# Self-Test: Reading a Minibinder's Interface with a DUF6930 Domain Protein

A phenylalanine on a target helix is the landmark of this site: in the starting model, the binder's opening loop and its third helix both press against it. The target is a DUF6930 domain-containing protein from Pseudomonadota, and the binder is a 77-residue minibinder. Every structure here is modelled and every effect on binding is computed, with no laboratory test behind either.

Target sequence: MPIEPSDYAHNEAWLLFQLNEAPVMTEADGDFNAMAIMEVATGMIFGMELVQVSMSGLPEFLSRKLLADAEGQSGSRPQKLFIATEYHADDLVKVAEAMGIEVERVPAKDLSGITQEAREGFAAHVSGGRIQ

Starting design: QYLFYKKKSKEEVKADLEELKRKVSKKLGKGDEKLKELKRIIEKLEEKLEKIEDDNEIQKIMFEAMYSNIWFRRNFE

Modelled complex:
């Protein structure tokens, strides 16, 4: 069942998702994914971590950093964190639950409605290299 | 299939944040809680950037600034 932003109060729920549709690359070594925390009601991002594509998911130290950064940016913790069933995030789940955040796994298709515009916008902006 | 980006210096990322903050402030009206929150997010990113020396952390702030700009354009432009 699709997740709808209008069903949530501000900062009631966060969402972990991969912002990039394809690996991000620089002149430097390594390809990475940009893993982001989004506030579900507004679509704002509170935190981001760059994760090498060679990793099988978000390791514990990046998971702790991502959630702590998001808390610092938002000023609070959510009640709930959505994660796609398909994404490897066992360490992030453990950290979130230790912080008192309820983790709910949902199929990726149920998240696409609120993440698709962000992902498309990011791809277009990175490829075009513009800020407007 | 790759997304290419150019790394930015600390100074370039600072300039991006300042420009975004200017745009947000120009649109800020009474009672617009989303724009107030975005301005606060930008200010926290500026504070983090001031203390950062690690290149990887600078690029992270760059991407957060980039996304915030995209979000601002979609919601207020």
């Amino acid at each position: 069942m699709p997740i709808e932003p209008s069903d949530y109060a501000h900062n009631e729920a966060w969402l972990l998702f991969q912002l990039n549709e394809a690996p991000v690359m620089t002149e430097a070594d390594g390809d990475f994914n940009a893993m982001a925390i989004m506030e579900v009601a507004t679509g704002m991002i509170f935190g981001m971590e760059l994760v090498q594509v060679s990793m099988s998911g978000l390791p514990e130290f990046l998971s702790r950093k991502l959630l702590a950064d998001a808390e610092g940016q938002s000023g609070s913790r959510p009640q709930k964190l959505f994660i796609a069933t398909e994404y490897h995030a066992d360490d992030l789940v453990k950290v979130a639950e230790a912080m008192g955040i309820e983790v709910e796994r949902v199929p990726a298709k149920d998240l696409s409605g609120i993440t698709q515009e962000a992902r498309e916008g990011f791809a277009a902006h990175v490829s075009g290299g513009r800020i407007q | 299939q790759y997304l290419f980006y150019k790394k930015k210096s600390k100074e370039e990322v600072k300039a991006d944040l300042e420009e975004l903050k200017r745009k947000v402030s120009k649109k800020l009206g009474k009672g617009d809680e989303k724009l107030k929150e975005l301005k606060r997010i930008i200010e926290k990113l500026e504070e983090k950037l001031e203390k950062i020396e690690d290149d990887n952390e600078i690029q992270k702030i760059m991407f957060e600034a980039m996304y915030s700009n995209i979000w601002f354009r979609r919601n207020f432009e």

The landmark is the target's F122. The binder's L3, F63 and M66 meet it, while Y5 in the opening loop reaches the target's V24, M25, T26, F32 and V126. Helix 2 of the binder lies near the target's M44, F46 and Q73. Helix 3 runs past the target's M48, K65, A118 and H125. Each round tests a substitution against the current lead, which at first is the starting design.

## Round 1: K60->N

Q: K60 is on the binder's helix 3. How does predicted binding respond when this long, positive side chain becomes a short, neutral one?

A: K60->N is a poorer predicted binder, so the current lead stays. K60 forms a salt bridge with the target's E49 and packs against E49 and L50, though it also sits near the like-charged K65. N60 hydrogen-bonds to E49 and to the backbone of M48 and L50. A likely reason is that neutral N cannot answer the charge of E49.

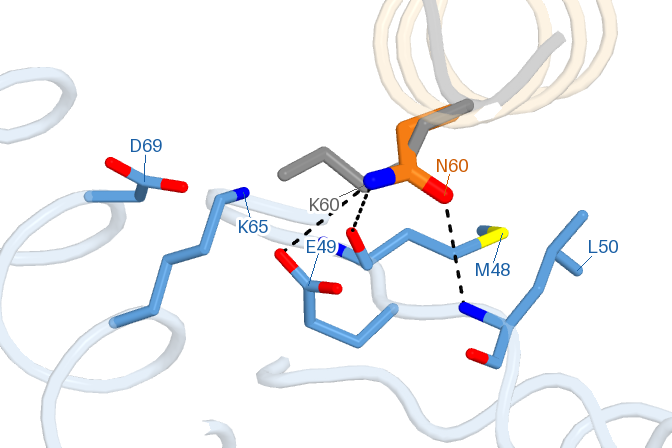
Close-up of K60->N, with the old side chain in gray, the new one in orange and target residues including E49, L50 and K65 in blue. Here and below, any dashes link polar atoms that lie close in one sampled model; the text goes by what most predictions agree on, which may be fewer bonds.

## Round 2: Y5->F

Q: Y5 is in the binder's opening loop. What follows when it keeps its ring but loses its hydroxyl?

A: Predicted binding is reduced by Y5->F, and the lead does not change. Y5 packs against the target's V24, M25, T26, F32 and V126; F5 keeps V24, T26 and F32, along with the backbone-to-backbone hydrogen bond to M25. The slightly smaller side chain probably covers less of the pocket.

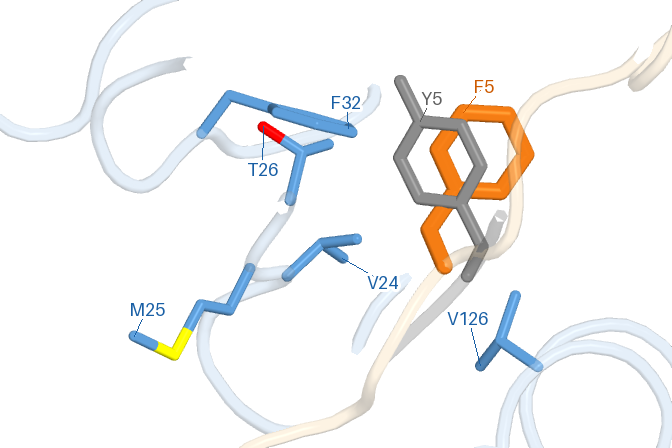
Close-up of Y5->F beside the target's V24, M25, T26, F32 and V126.

## Round 3: E57->D

Q: E57 is on helix 3. Does it matter if the acid is one carbon shorter?

A: Computed binding is essentially unchanged with E57->D, which is not carried forward. Both E57 and D57 form a salt bridge with the target's K65. The retained negative charge plausibly accounts for the even result.

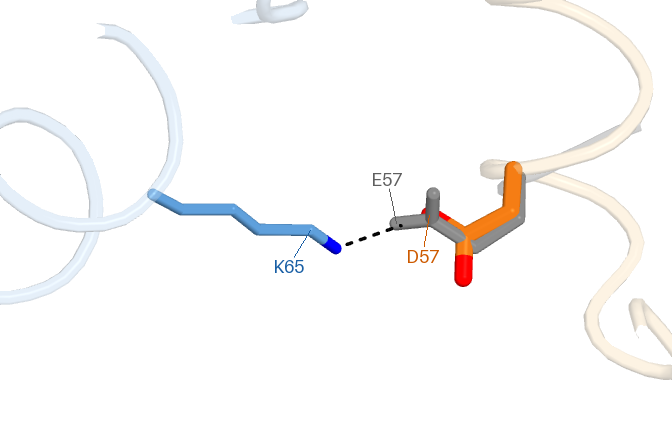
Close-up of E57->D beside the target's K65.

## Round 4: Y5->E

Q: Back at loop position 5, what happens when the aromatic side chain gives way to a charged one?

A: Y5->E is expected to be a much weaker binder, and the current lead holds. E5 has no steady contact with the target, so the packing of Y5 and its backbone hydrogen bond to M25 are both lost. The neighboring F4 takes up a backbone bond to M25, but Y2 loses P23, M25 and D31. A negative charge probably suits this largely nonpolar patch badly.

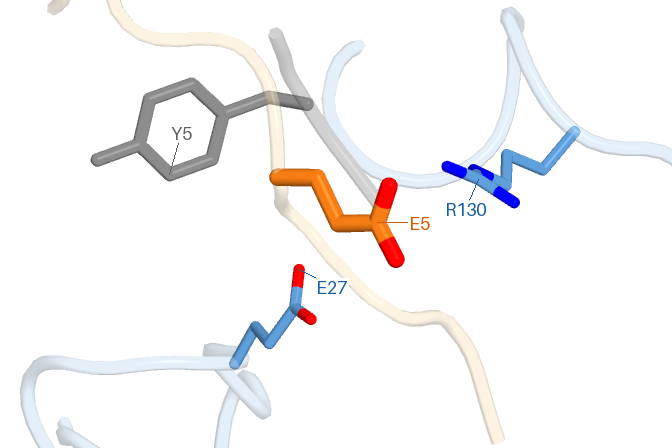
Close-up of Y5->E, with the old binder laid onto the new pose and the target's E27 and R130 drawn.

## Round 5: I70->P

Q: I70 lies within helix 3. What does a proline do there?

A: Computed binding goes down sharply with I70->P, which is set aside. I70 packs against the target's G121 and H125, whereas P70 meets G43 and M44 in a shifted pose. Y5 also loses M25 and T26. Proline fits poorly inside a helix, which may be why the whole arrangement moves.

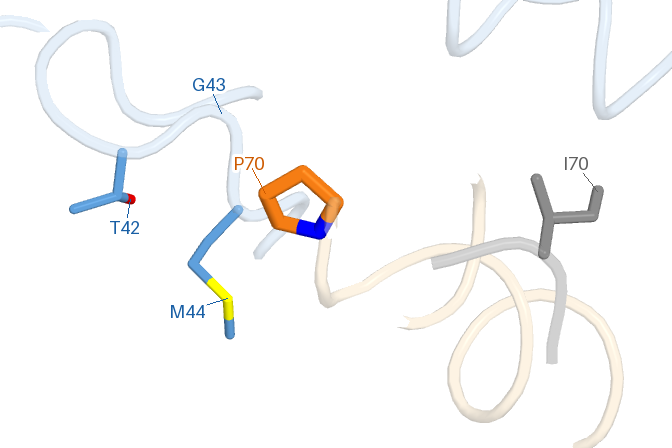
Close-up of I70->P, with the old binder laid onto the new pose and the target's T42, G43 and M44 drawn.

## Round 6: Y5->G

Q: What if position 5 has no side chain to offer at all?

A: Y5->G is a far poorer predicted binder, leaving the lead in place. G5 only grazes the target's V126 and G129, and the backbone hydrogen bond to M25 disappears. Y2 again loses P23, M25 and D31. The missing bulk likely leaves the pocket unfilled.

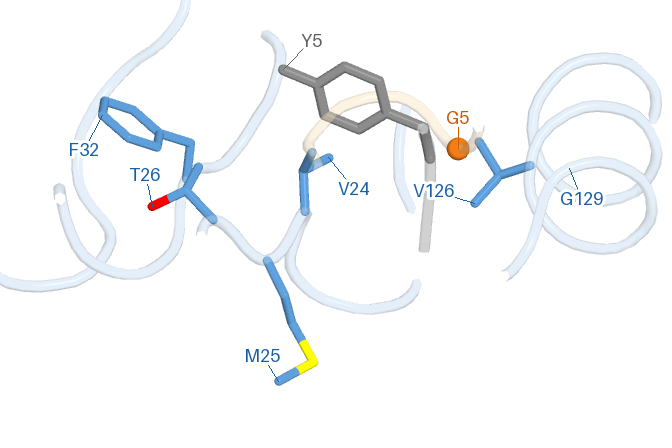
Close-up of Y5->G near the target's V24, M25, T26, F32, V126 and G129.

## Round 7: E64->L

Q: E64 is on helix 3. How does the design fare when this acid becomes a nonpolar side chain?

A: E64->L is expected to be a stronger binder and becomes the current lead. E64 packs against the target's M48; L64 packs against both M48 and G47. A nonpolar side chain probably suits methionine better than a charged one does.

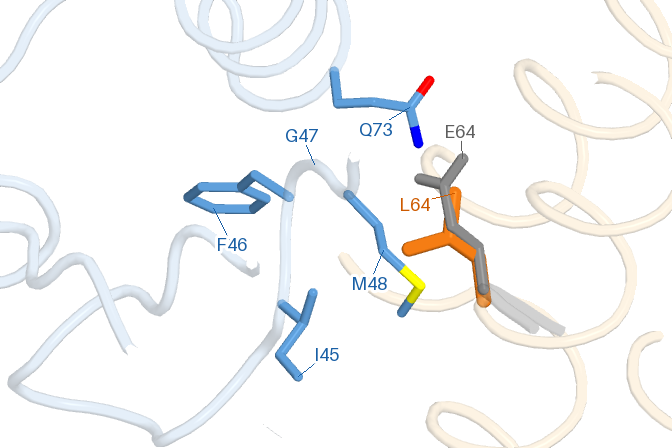
Close-up of E64->L beside the target's I45, F46, G47, M48 and Q73.

## Round 8: K48->M

Q: K48 is on helix 2. What is the effect of removing its charge while keeping a long side chain?

A: With K48->M, predicted binding is about the same, so the lead from the previous round stays. Both K48 and M48 touch the target's D69 and Q73 only lightly. A side chain with so little contact likely has little to lose, and the binder's K60 gains a salt bridge with D69.

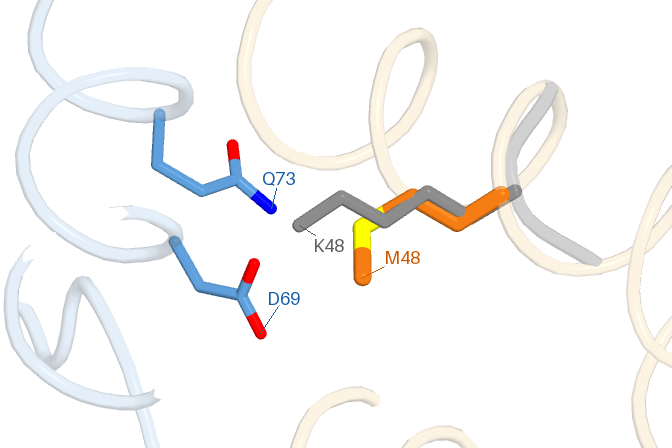
Close-up of K48->M near the target's D69 and Q73.

## Round 9: I70->Q

Q: Position 70 returns, this time with a polar side chain that a helix accepts. What changes?

A: I70->Q leaves computed binding roughly level and is not carried forward. Q70 still packs against the target's G121 and H125, as I70 does, and adds a hydrogen bond to the backbone of G121. That new bond may offset the loss of a nonpolar surface.

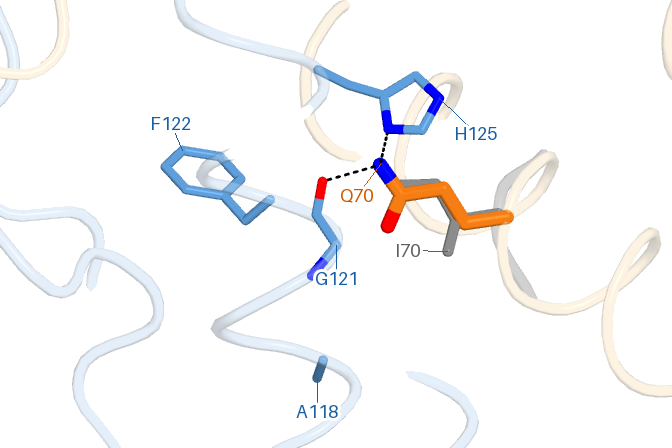
Close-up of I70->Q beside the target's A118, G121, F122 and H125.

## Round 10: Y2->K

Q: Y2 is near the start of the binder's loop. Can a positive chain stand in for an aromatic one?

A: Y2->K is predicted to bind about as well as the current lead, which stays. Y2 packs against the target's P23, M25 and D31 and hydrogen-bonds to D31. K2 keeps M25 and D31 and forms a salt bridge with D31, while L3 loses N20 and F122. The opposite charges plausibly make up for what is lost.

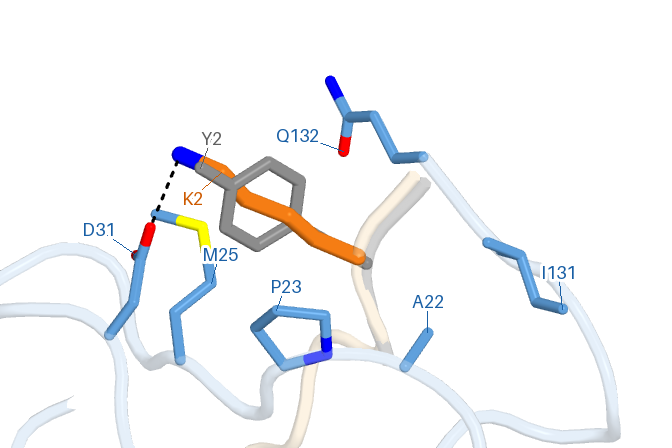
Close-up of Y2->K near the target's A22, P23, M25, D31, I131 and Q132.

## Round 11: K34->D

Q: K34 is on helix 2. What does reversing its charge do?

A: K34->D is expected to be a much weaker binder and goes no further. K34 lightly touches the target's T42 and M44; D34 packs against M44, and the binder's K7 loses T26. These small changes do not explain so large a drop.

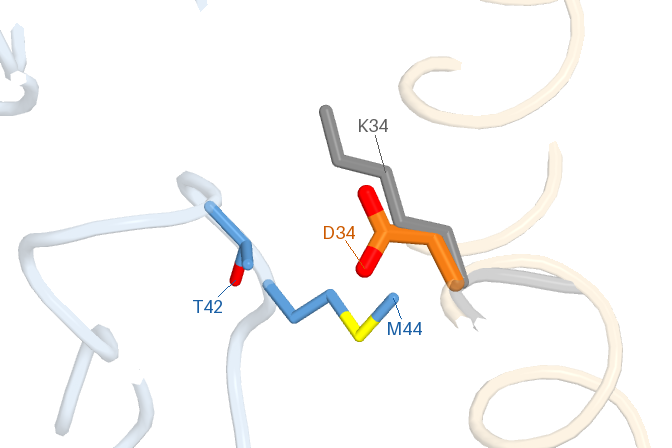
Close-up of K34->D beside the target's T42 and M44.

## Round 12: I41->H

Q: I41 is on helix 2. What happens when a nonpolar side chain becomes a polar, aromatic one?

A: Predicted binding is improved by I41->H, the new current lead, which also carries E64->L. I41 packs against the target's F46, and its backbone hydrogen-bonds to Q73. H41 keeps both, packs on Q73, and adds side-chain hydrogen bonds to Q73 and the backbone of I45. Those polar links are the likely gain.

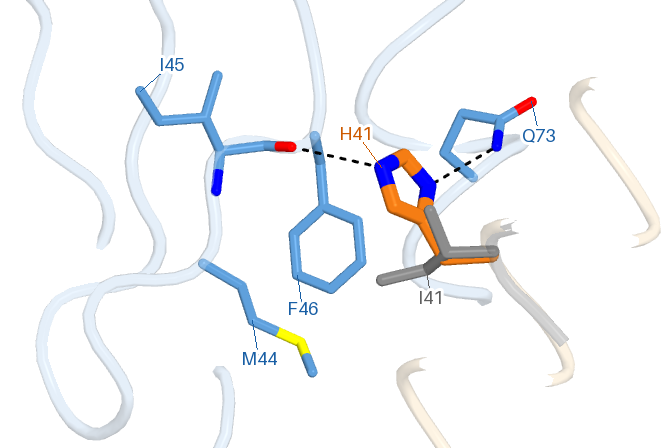
Close-up of I41->H beside the target's M44, I45, F46 and Q73.

## Round 13: M66->F

Q: M66 is on helix 3, close to the landmark F122. Does a rigid ring serve as well as a flexible chain?

A: M66->F is a poorer predicted binder, so the lead stands. M66 packs against the target's F122, H125 and V126, but F66 keeps only H125. Around it, L3 loses F122, Y5 loses M25, and R73 loses its hydrogen bond to H125. The ring's different shape probably fits this spot less well.

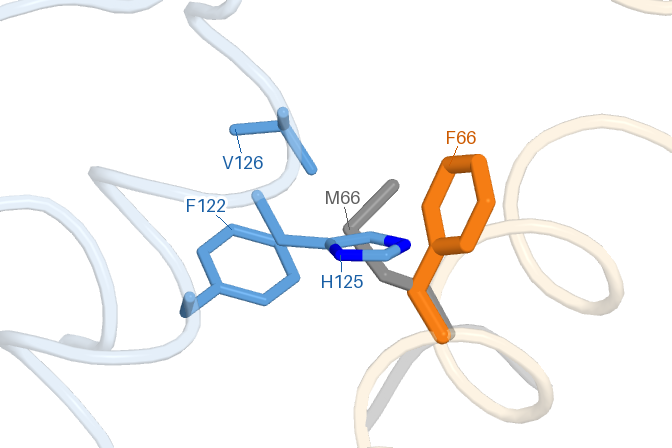
Close-up of M66->F beside the target's F122, H125 and V126.

## Round 14: Y67->F

Q: Y67 is also on helix 3. What is its hydroxyl worth?

A: Computed binding goes down with Y67->F, and the lead is kept. Y67 hydrogen-bonds to the backbone of the target's G43 and packs against M44, I45 and A118. F67 keeps I45 and A118 and gains L19 and F122, but loses that hydrogen bond and M44. Without a hydroxyl, phenylalanine cannot replace the polar link, which may explain the drop.

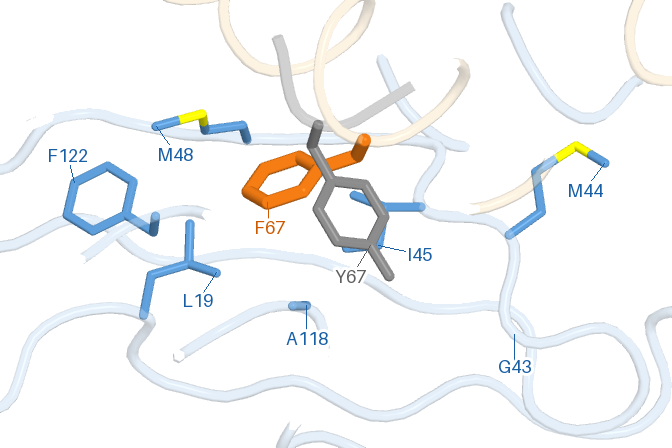
Close-up of Y67->F near the target's L19, G43, M44, I45, M48, A118 and F122.

## Round 15: Y5->M

Q: Can a flexible, nonpolar chain do the work of tyrosine at position 5?

A: Y5->M is a far poorer predicted binder, and the current lead remains. In that lead, Y5 packs against the target's V24, M25, T26 and F32. M5 retains the backbone hydrogen bond to M25 but packs only on V126. Nonpolar character without an aromatic ring seems not to be enough here.

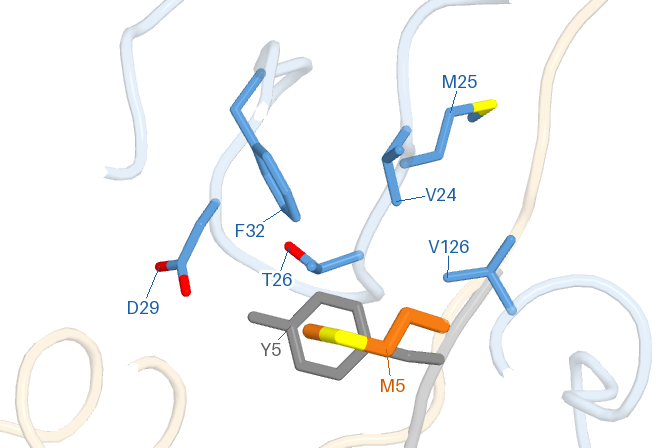
Close-up of Y5->M near the target's V24, M25, T26, D29, F32 and V126.

## Round 16: L3->M

Q: L3 is in the opening loop and also meets F122. What does a longer nonpolar chain do?

A: Predicted binding is reduced by L3->M, which is not adopted. M3 keeps all of L3's contacts, including N20, A22, V24, F122 and A123 of the target and the backbone hydrogen bonds to P23 and M25, and it adds V126. Elsewhere, Y67 loses M44. The contacts at position 3 do not account for the drop.

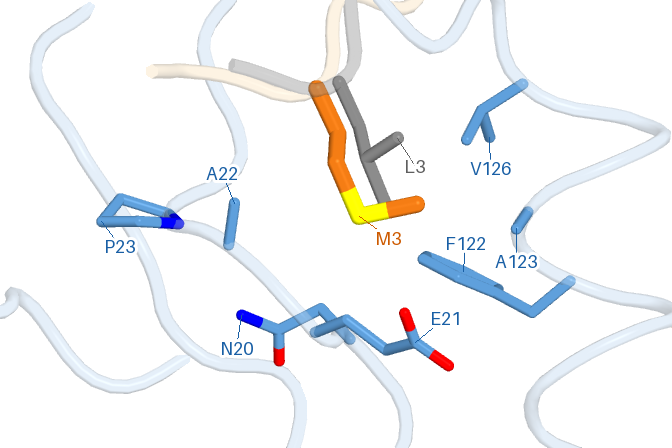
Close-up of L3->M near the target's N20, E21, A22, P23, F122, A123 and V126.

## The Design After the Last Round

The overall best is the starting design with E64->L + I41->H. It is expected to be a far stronger binder than the start, and each substitution improves the prediction in its own round.

Final design: QYLFYKKKSKEEVKADLEELKRKVSKKLGKGDEKLKELKRHIEKLEEKLEKIEDDNEIQKIMFLAMYSNIWFRRNFE

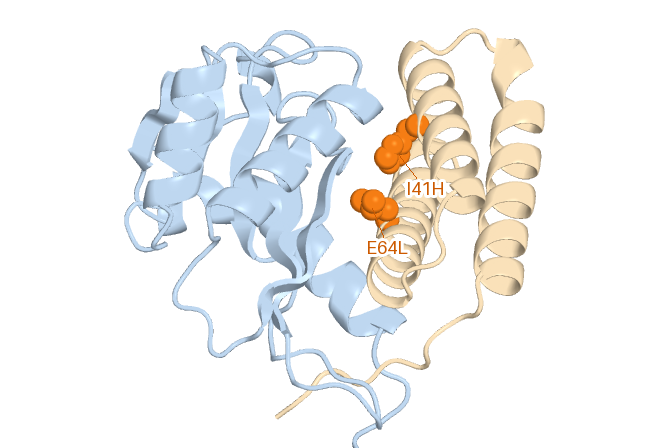
The whole final complex, with the target in pale blue, the binder in pale orange and the side chains that differ from the start as orange spheres.

## What This Target Wants from a Binder

The predictions favor an aromatic side chain at binder position 5, against the target's V24, M25, T26 and F32. Tyrosine leads there, phenylalanine comes closer than the others, and glutamate, glycine and methionine are all much poorer. At position 3, leucine is favored over methionine, for reasons the contacts leave open.

On helix 3, the predictions favor methionine at 66, near F122, and tyrosine at 67, where its hydroxyl can bond to the backbone of G43. Leucine suits 64, beside G47 and M48. Position 70 accepts isoleucine or glutamine, but proline is best avoided.

Charge matters where the target offers a partner. Lysine at 60 is favored over asparagine near E49, and either acid at 57 can pair with K65. Position 2 accepts tyrosine or lysine near D31.

On helix 2, histidine at 41 is favored for its polar links to I45 and Q73. Position 48 tolerates lysine or methionine. Aspartate at 34 is best avoided, although its large predicted penalty remains unexplained.